# Mutating an antibody Fv against a helix-turn-helix protein

The target was a helix-turn-helix domain-containing protein from Chroococcales.

Target sequence: MPKSLTTSEPNILRPEDFDPPLKRKEPSLPGYWTLKEIATELNISFRRVGYDITGYPQKNIEPSLKAFKVGPIFLVSDENALEYIKRYRERKKS

Starting Fv (chains numbered sequentially; H: marks heavy, L: light, and target residues have no prefix): VH: EVQLQQSGPELVKPGASVKMSCKASGYTFTSKFMHWVKQKPGQGLEWIGYIFPKTGETKYNEKFKGKATLTSDKSSSTAYMELSSLTSEDSAVYYCARGIPMDYWGQGTLVTVSA VL: DIVMTQSPATLSVTPGDRVSLSCRASQSVDKSLHWYRQKSHESPRLLIKYAKELMSGIPSRFSGSGSGSDFTLSINSVEPEDVGVYYCQNDATQVKTFGSGTKLEIK

Backbone model:
């Protein structure tokens, strides 16, 4: 059973489930994460986050992050962003 | 549910070509690479290459350049592999597999090259 | 290309045994190593991704360990349904390579 889930649904992540805690205190758009916000949490470039949305075969990057495209920018739902951050942190830790 | 349905078995003559298909359903076809893998009878798995349906980009194992050609059709969510200049060494089961890691596999297409 | 070496080639066991399957990469693949099992007359099935991440629906008796160039798939109590061939697979570069496989069989 994952320790990152508290009590209700095993697969539902909340910001308070994270250790170390998330850096973002206020969302730029409620319900969503920008690429810059995600990149800051993981200490990587926002371009690298973008490649996880679009894919970049030459860098051996397959799409792994669902996003909404609004004009030239991407917005990632809370659910998808938190799962991506969790997955990224877990792979770096071990 | 994600499914990859491959075309049926092929019995072909040396020197001919064969084109097989892998129809995807249950996910956004353009969001994942599609890999092709060869397995000769009683032997291990050999990666042939992939196609990224979103862009049409491909990457091939050098061993299969000139032998295999990977294409896809976004409108039908179908990936294709064509094998050319067939020899007995091409007799195998050929799998399509989604993504990396390859989390969903087709049932395989048996190709038998016989004189 | 990164060569993936698996050992042993065949492993004959009794139900309930604890087993370990080895996979070694010719150069570091970090954690980009995946494990598949292929049962007789079936397509391969992804068991473990990124060295240690157990796929949904795979029994907890399966586990993976390792990083870099040395990897192990472990089954803490083998069951008859675990028979098949186990393949490791490199994902560190655009070119993917499989190990030669370890056949797990019941004595």
């Amino acid at each position: 059973m994952p320790k990152s889930l508290t009590t209700s649904e095993p697969n539902i992540l909340r910001p308070e489930d994270f250790d170390p805690p998330l850096k973002r205190k206020e969302p730029s758009l409620p319900g969503y994460w920008t690429l810059k916000e995600i990149a800051t949490e993981l200490n990587i470039s926002f371009r690298r986050v973008g490649y996880d949305i679009t894919g970049y075969p030459q860098k051996n990057i397959e799409p792994s992050l669902k996003a909404f495209k609004v004009g030239p920018i991407f917005l990632v739902s809370d659910e998808n962003a938190l799962e991506y951050i969790k997955r990224y942190r877990e792979r770096k830790k071990s | 549910e994600v499914q990859l349905q491959q075309s049926g078995p092929e019995l072909v003559k040396p020197g001919a070509s064969v084109k097989m298909s892998c129809k995807a359903s249950g996910y956004t076809f353009t969001s994942k690479f599609m890999h092709w893998v060869k397995q000769k009878p009683g032997q291990g798995l050999e990666w042939i290459g992939y196609i990224f349906p979103k862009t049409g980009e491909t990457k091939y194992n050098e061993k299969f350049k000139g032998k295999a050609t990977l294409t896809s059709d976004k409108s039908s969510s179908t990936a294709y592999m064509e094998l050319s200049s067939l020899t007995s060494e091409d007799s195998a089961v050929y799998y399509c597999a989604r993504g990396i890691p390859m989390d969903y596999w087709g049932q395989g297409t048996l190709v038998t090259v016989s004189a | 290309d990164i060569v993936m070496t698996q050992s042993p080639a065949t492993l004959s066991v009794t139900p309930g045994d604890r087993v370990s399957l080895s996979c070694r990469a010719s150069q570091s693949v970090d954690k980009s190593l995946h494990w598949y099992r292929q049962k007789s007359h079936e397509s391969p099935r992804l068991l473990i991704k990124y060295a240690k991440e157990l796929m949904s629906g795979i029994p907890s008796r399966f586990s993976g360990s390792g990083s870099g160039s040395d990897f192990t798939l472990s089954i803490n109590s083998v069951e008859p349904e675990d028979v098949g061939v186990y393949y490791c697979q490199n994902d560190a570069t655009q070119v993917k390579t499989f190990g030669s496989g370890t056949k797990l069989e019941i004595k």

All structures and binding outcomes here were predicted by computation, and none was measured in an experiment.

## 1. H:I100Y and L:Y50E

Combining H:I100Y with L:Y50E gave a large predicted loss against the starting design, the first baseline. H:Ile100 in CDR-H3 had hydrogen-bonded through its backbone to Glu62, and L:Tyr50 in CDR-L2 had rested against Arg91. The mutant could not be placed reliably on the target, so its contacts offered no explanation.

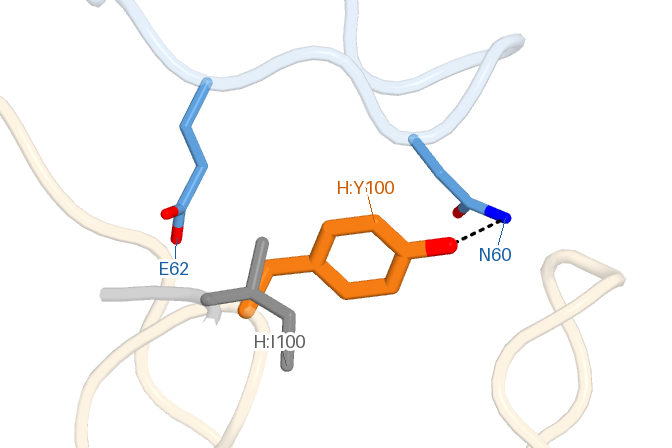
H:I100Y beside Asn60 and Glu62, with the old side chain gray, the new one orange and target residues blue. The close-ups each come from a single predicted structure, whose polar contacts are dashed; the text goes by what most predictions agree on, which may be fewer bonds.

## 2. H:K54Y and H:I100L

The calculation strongly disfavored H:K54Y with H:I100L. In CDR-H2, H:Lys54 had hydrogen-bonded to the Thr54 backbone, whereas tyrosine found no lasting partner. H:Leu100 kept the backbone bond to Glu62 and added packing there. Despite some new contacts nearby, H:Phe33 lost its backbone bond to Glu62, and H:Tyr50 and H:Phe52 stopped packing against Pro57. Either mutation could have disturbed the hold on this target loop.

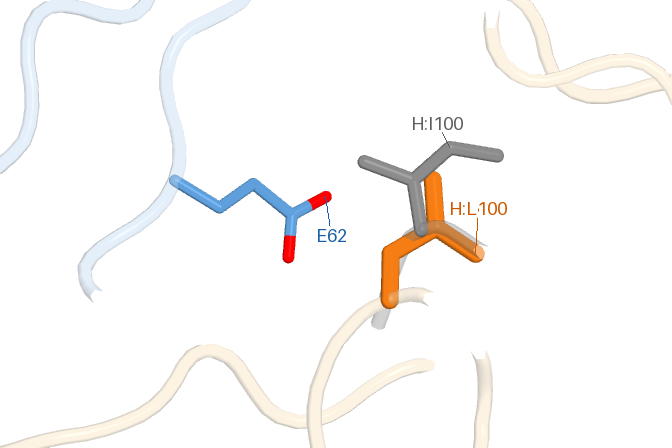
H:I100L next to Glu62.

## 3. L:K31S and L:T93L

L:K31S with L:T93L left the prediction essentially unchanged, and the baseline stayed. Serine dropped the hydrogen bond from CDR-L1 to the Arg91 backbone, while leucine in CDR-L3 only grazed Asn60, where threonine had made a backbone bond. New contacts from H:Lys32 and H:Phe33 to Pro63 may have compensated.

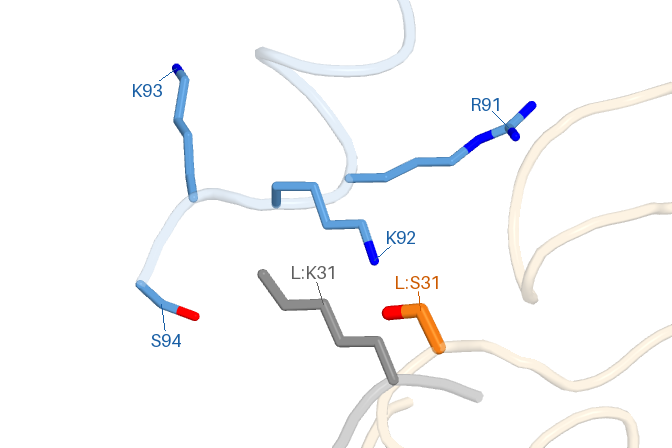
L:K31S near Arg91, Lys92, Lys93 and Ser94.

## 4. H:F33R and L:E53G

A large predicted loss followed H:F33R and L:E53G. H:Phe33 in CDR-H1 had lain against Pro57 and Glu62, and L:Glu53 in CDR-L2 had formed a salt bridge with Arg91. No dependable complex emerged. Removing both the ring and the charge plausibly weakened two separate patches at once.

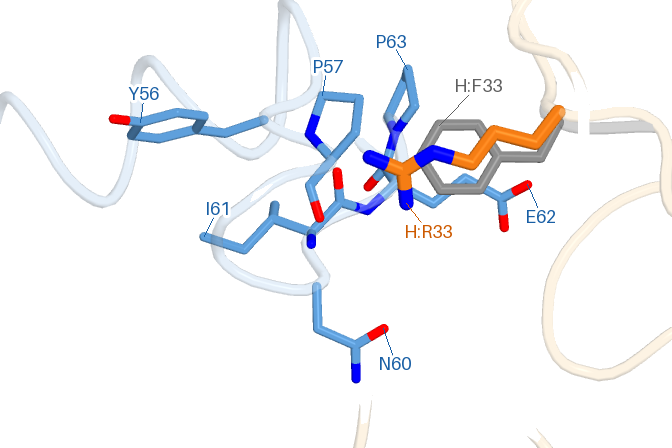
H:F33R overlaid on the earlier pose, among Tyr56, Pro57 and Asn60 to Pro63.

## 5. H:F33R and H:K54E

Paired with H:K54E, H:F33R was again heavily disfavored. The ring against Pro57 was gone, and glutamate could not donate lysine's hydrogen bond to the Thr54 backbone. The binding geometry was again uncertain. Suspicion fell on the shared arginine, although it was never tested alone.

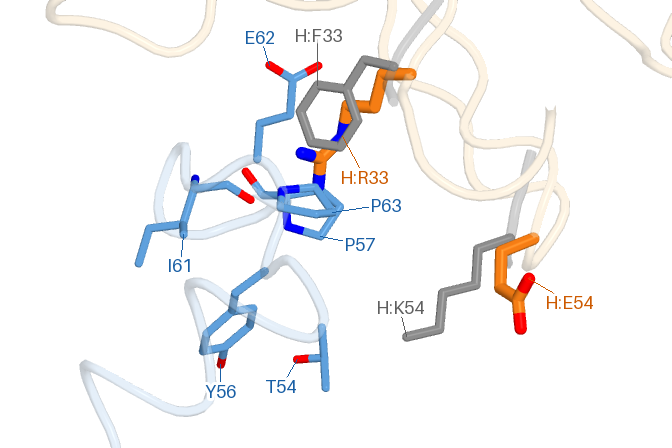
H:F33R and H:K54E overlaid on the earlier pose, near Thr54, Pro57 and Glu62.

## 6. H:E57F and L:K31S

H:E57F with L:K31S produced a predicted gain and became the baseline. H:Glu57 in CDR-H2 had touched Pro57 and hydrogen-bonded to Gln58; phenylalanine packed against both. L:Ser31 this time kept the bond to the Arg91 backbone. H:Phe33 also reached Ile61 and L:Gln94 bonded to the Gln58 backbone, while H:Tyr50 and L:Gln94 lost packing against Pro57.

Aromatic faces suit proline rings, and L:K31S had already appeared in a neutral mutant. That made phenylalanine the likelier contributor without isolating its effect.

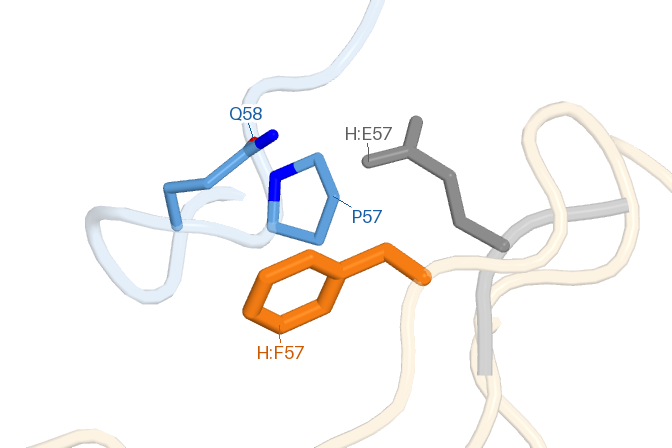
H:E57F beside Pro57 and Gln58.

## 7. L:K49Y and L:Y50D

Against the new baseline, L:K49Y with L:Y50D was strongly disfavored. Replacing framework residue L:Lys49 removed a positive charge near Arg91, but neither new side chain held a target contact. Arg91 lost the L:Tyr50 ring, the L:Ser31 hydrogen bond and the L:Glu53 salt bridge. Packing seemed to matter more here than a more complementary net charge.

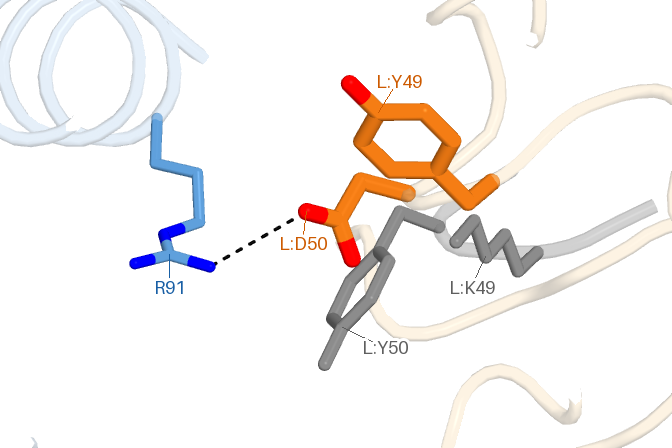
L:K49Y and L:Y50D around Arg91.

## 8. L:E53Q and L:K96G

The mutant carrying L:E53Q and L:K96G showed a large predicted loss. Neutral glutamine gave up the salt bridge and merely brushed Glu90, Arg91 and Ser94. Glycine removed the hydrogen bond from L:Lys96 in CDR-L3 to Asn60. The bonds from L:Asp91 to Asn60 and L:Ser31 to Arg91 also disappeared, and new heavy-chain contacts with Asn60 apparently could not make up the difference.

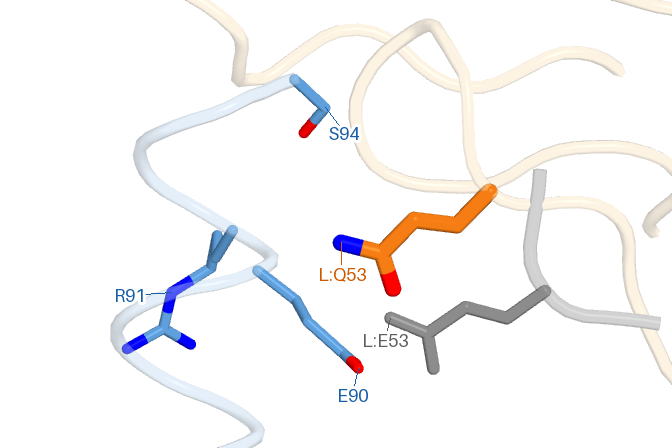
L:E53Q near Glu90, Arg91 and Ser94.

## 9. H:Y50L and L:T93S

The calculation was about neutral on H:Y50L with L:T93S, and neither was kept. Leucine lost the hydrogen bond from H:Tyr50 in CDR-H2 to the Pro57 backbone, suggesting that this bond was dispensable. L:Ser93 preserved the link to Asn60, which ran through its backbone and needed no threonine methyl group.

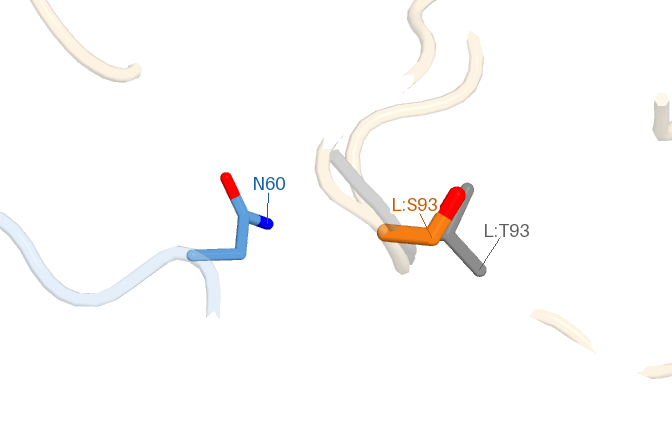
L:T93S beside Asn60.

## 10. H:F33H and H:K54L

H:F33H and H:K54L together brought a large predicted loss. Histidine retained most of phenylalanine's contacts and added a hydrogen bond to Glu62, but no longer packed against Ile61. Leucine could not bond to Thr54. Neighboring contacts with Asn60, Glu62 and Pro63 were lost too, so the added bond seemed poor compensation for a looser fit.

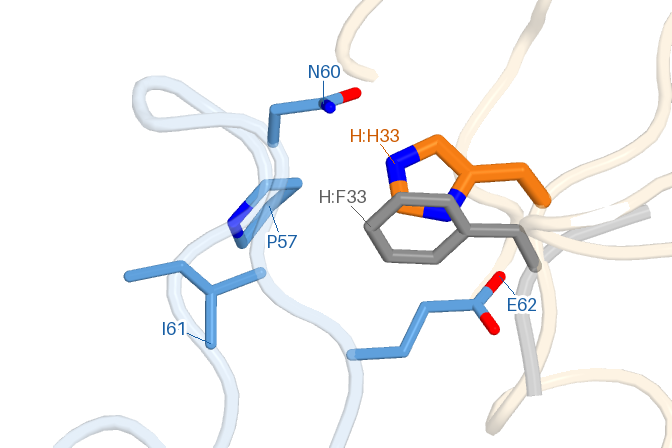
H:F33H among Pro57, Asn60, Ile61 and Glu62.

## 11. H:G99R and L:Q94F

The pair H:G99R and L:Q94F was disfavored by the calculation. Arginine in CDR-H3 remained, like glycine, at the fringe of Glu62. In CDR-L3, L:Gln94 had hydrogen-bonded to the backbones of Pro57 and Gln58, whereas phenylalanine only leaned on Asn60. The binder shifted, losing the H:Phe33 bond to Glu62 and the L:Ser31 bond to Arg91, perhaps to accommodate the extra bulk.

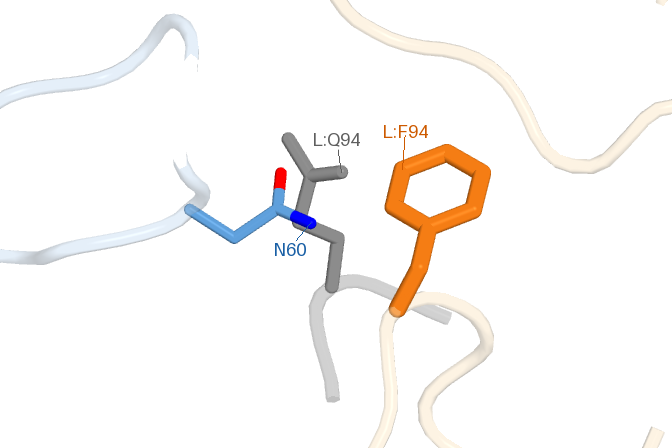
L:Q94F near Asn60, with the old binder overlaid on the new pose.

## 12. H:F33I and H:T55I

The predicted loss from H:F33I with H:T55I was large. H:Ile33 kept the backbone bond to Glu62 but none of the ring's packing against Pro57, Ile61 and Glu62. H:Ile55 in CDR-H2 made fuller contact with Pro57 than threonine had. Hydrophobicity alone probably could not replace a broad, flat side chain at H:33.

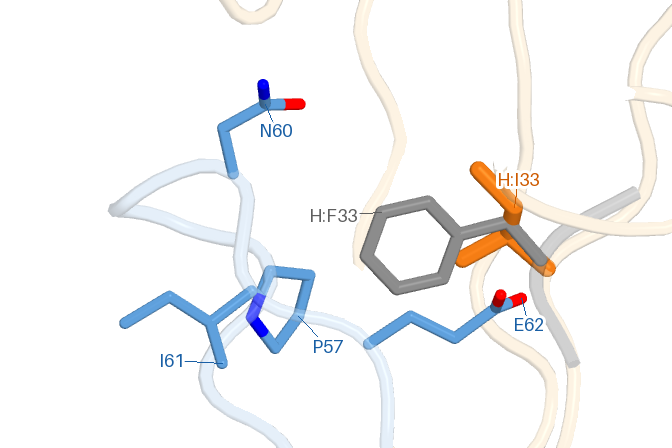
H:F33I with Pro57, Asn60, Ile61 and Glu62.

## 13. H:Y50F and L:K96L

The calculation favored H:Y50F with L:K96L, and both entered the baseline. Without its hydroxyl, the H:50 ring exchanged a hydrogen bond to the Pro57 backbone for packing against that residue. L:Leu96 gave up lysine's bond to Asn60 and scarcely reached it. As L:Gln94 lost contacts, H:Phe33 gained Asn60 and H:Lys59 bonded to the backbones of Pro57 and Gln58. The loop may have settled more snugly against the heavy chain, though neither mutation could be credited alone.

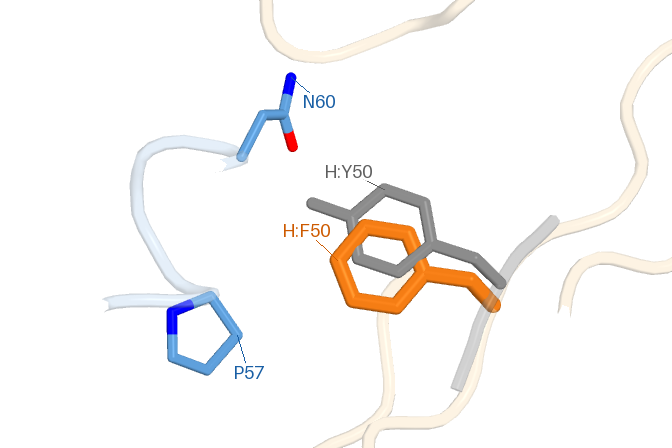
H:Y50F near Pro57 and Asn60.

## 14. H:F52L and L:L96E

Introducing H:F52L and L:L96E caused a large predicted loss. H:Phe52 in CDR-H2 had contacted both Pro57 and Pro63, while L:Leu96 had sat at the edge of Asn60. With no trustworthy placement of the mutant, reduced proline packing and an unwelcome charge remained conjectures.

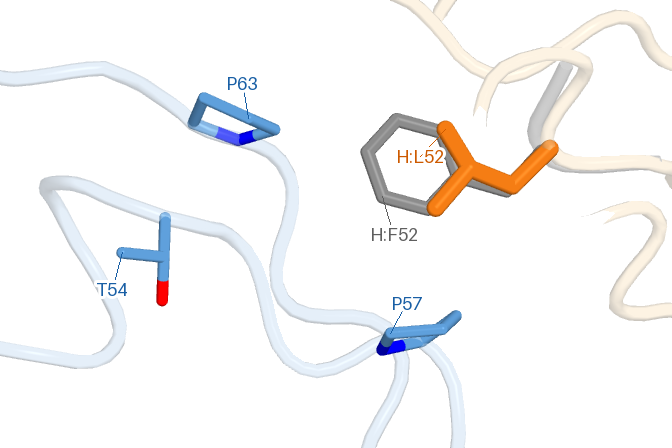
H:F52L overlaid on the earlier pose, beside Thr54, Pro57 and Pro63.

## 15. L:Y50E and L:Q94N

L:Y50E with L:Q94N was sharply disfavored. Asparagine, like glutamine in this baseline, only skimmed Gln58 and Asn60. Glutamate lost tyrosine's packing against Arg91, the binder moved, and the bonds from L:Ser31 and L:Glu53 to Arg91 vanished. As in mutant 7, an acid appeared unable to stand in for the ring.

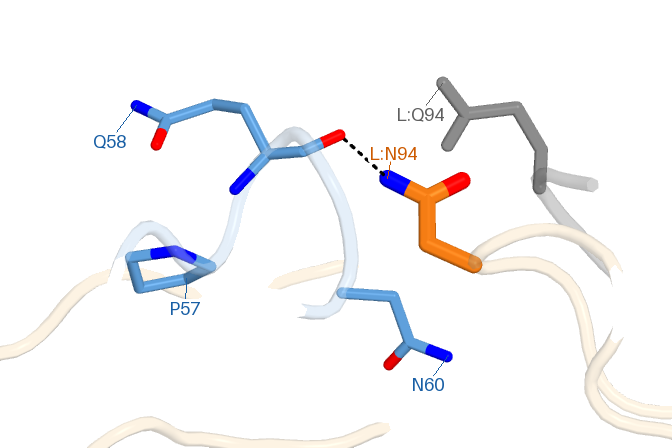
L:Q94N near Pro57, Gln58 and Asn60.

## 16. H:F50Y and L:E53P

The reversion H:F50Y, joined by L:E53P, gave a large predicted loss. H:Phe50 had packed against Pro57 and L:Glu53 had paired with Arg91, but the mutant's contacts could not be assigned. Earlier baselines had accommodated H:Tyr50, so proline was the stronger suspect: it removed the charge and could have distorted CDR-L2.

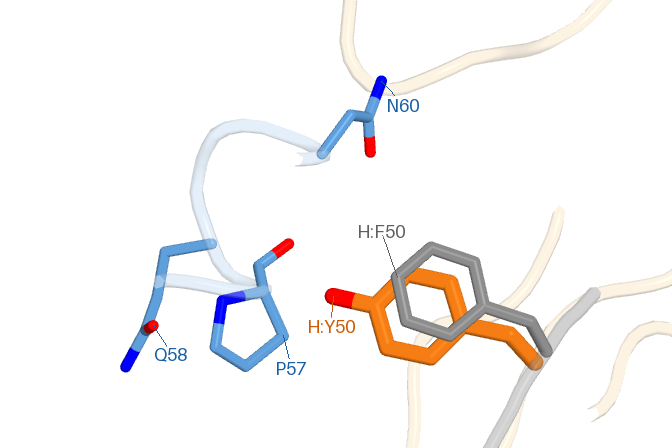
H:F50Y overlaid on the earlier pose, with Pro57, Gln58 and Asn60.

## 17. L:S31G and L:Y50T

L:S31G and L:Y50T led to a predicted loss. Glycine lacked serine's hydrogen bond to the Arg91 backbone, and threonine did not reproduce tyrosine's packing. Both replacements were probably too short to engage Arg91.

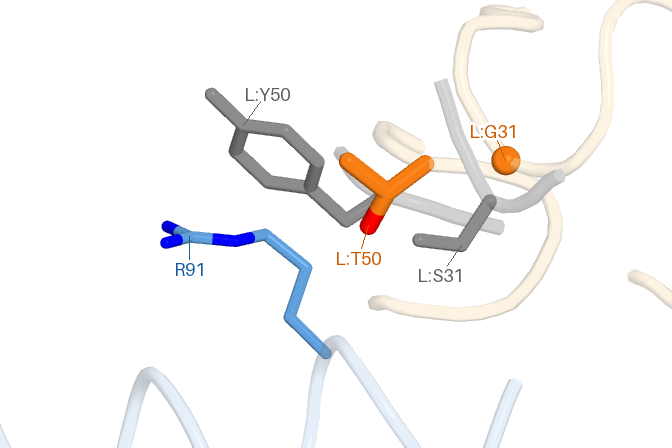
L:S31G and L:Y50T around Arg91.

## The final design

Mutant 13 was the overall best, carrying H:Y50F, H:E57F, L:K31S and L:K96L. It represented a large predicted gain over the start, with moderate confidence in the modelled interface.

Final sequence: VH: EVQLQQSGPELVKPGASVKMSCKASGYTFTSKFMHWVKQKPGQGLEWIGFIFPKTGFTKYNEKFKGKATLTSDKSSSTAYMELSSLTSEDSAVYYCARGIPMDYWGQGTLVTVSA VL: DIVMTQSPATLSVTPGDRVSLSCRASQSVDSSLHWYRQKSHESPRLLIKYAKELMSGIPSRFSGSGSGSDFTLSINSVEPEDVGVYYCQNDATQVLTFGSGTKLEIK

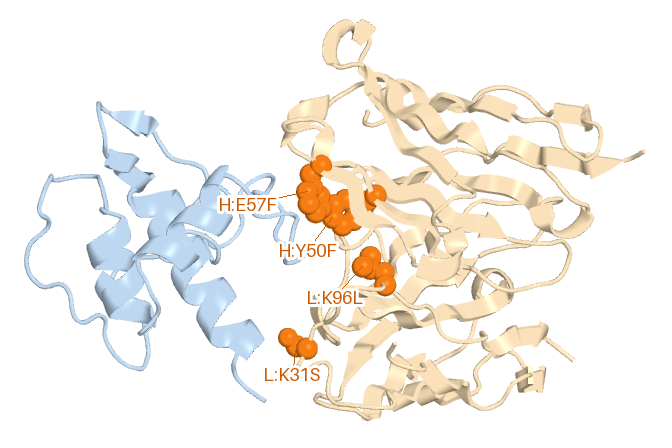
The final complex, with the target pale blue, the binder pale orange and side chains that differ from the start as orange spheres.

## What this target wanted from a binder

Because mutations came in pairs, preferences at single positions remained inferences. The predictions favored aromatic packing around the target loop from Pro57 to Pro63, supplied by phenylalanines at H:33, H:50, H:52 and H:57. Hydrogen-bond donors H:Lys54 and H:Lys59 reached the target backbone, while the backbones of H:Phe33 and H:Ile100 held Glu62, and those of L:Asp91 and L:Thr93 held Asn60. Leucine was accommodated at L:96.

At Arg91, the favored arrangement combined an aromatic ring at L:50, an acid at L:53 and a hydrogen-bonding side chain at L:31.

The calculation disfavored every mutant that replaced H:Phe33, H:Phe52, H:Lys54, H:Ile100, L:Tyr50 or L:Glu53. Its most repeated warnings were against giving up the phenylalanine at H:33 and against trading the L:50 ring for an acid, however attractive a negative charge looked beside Arg91.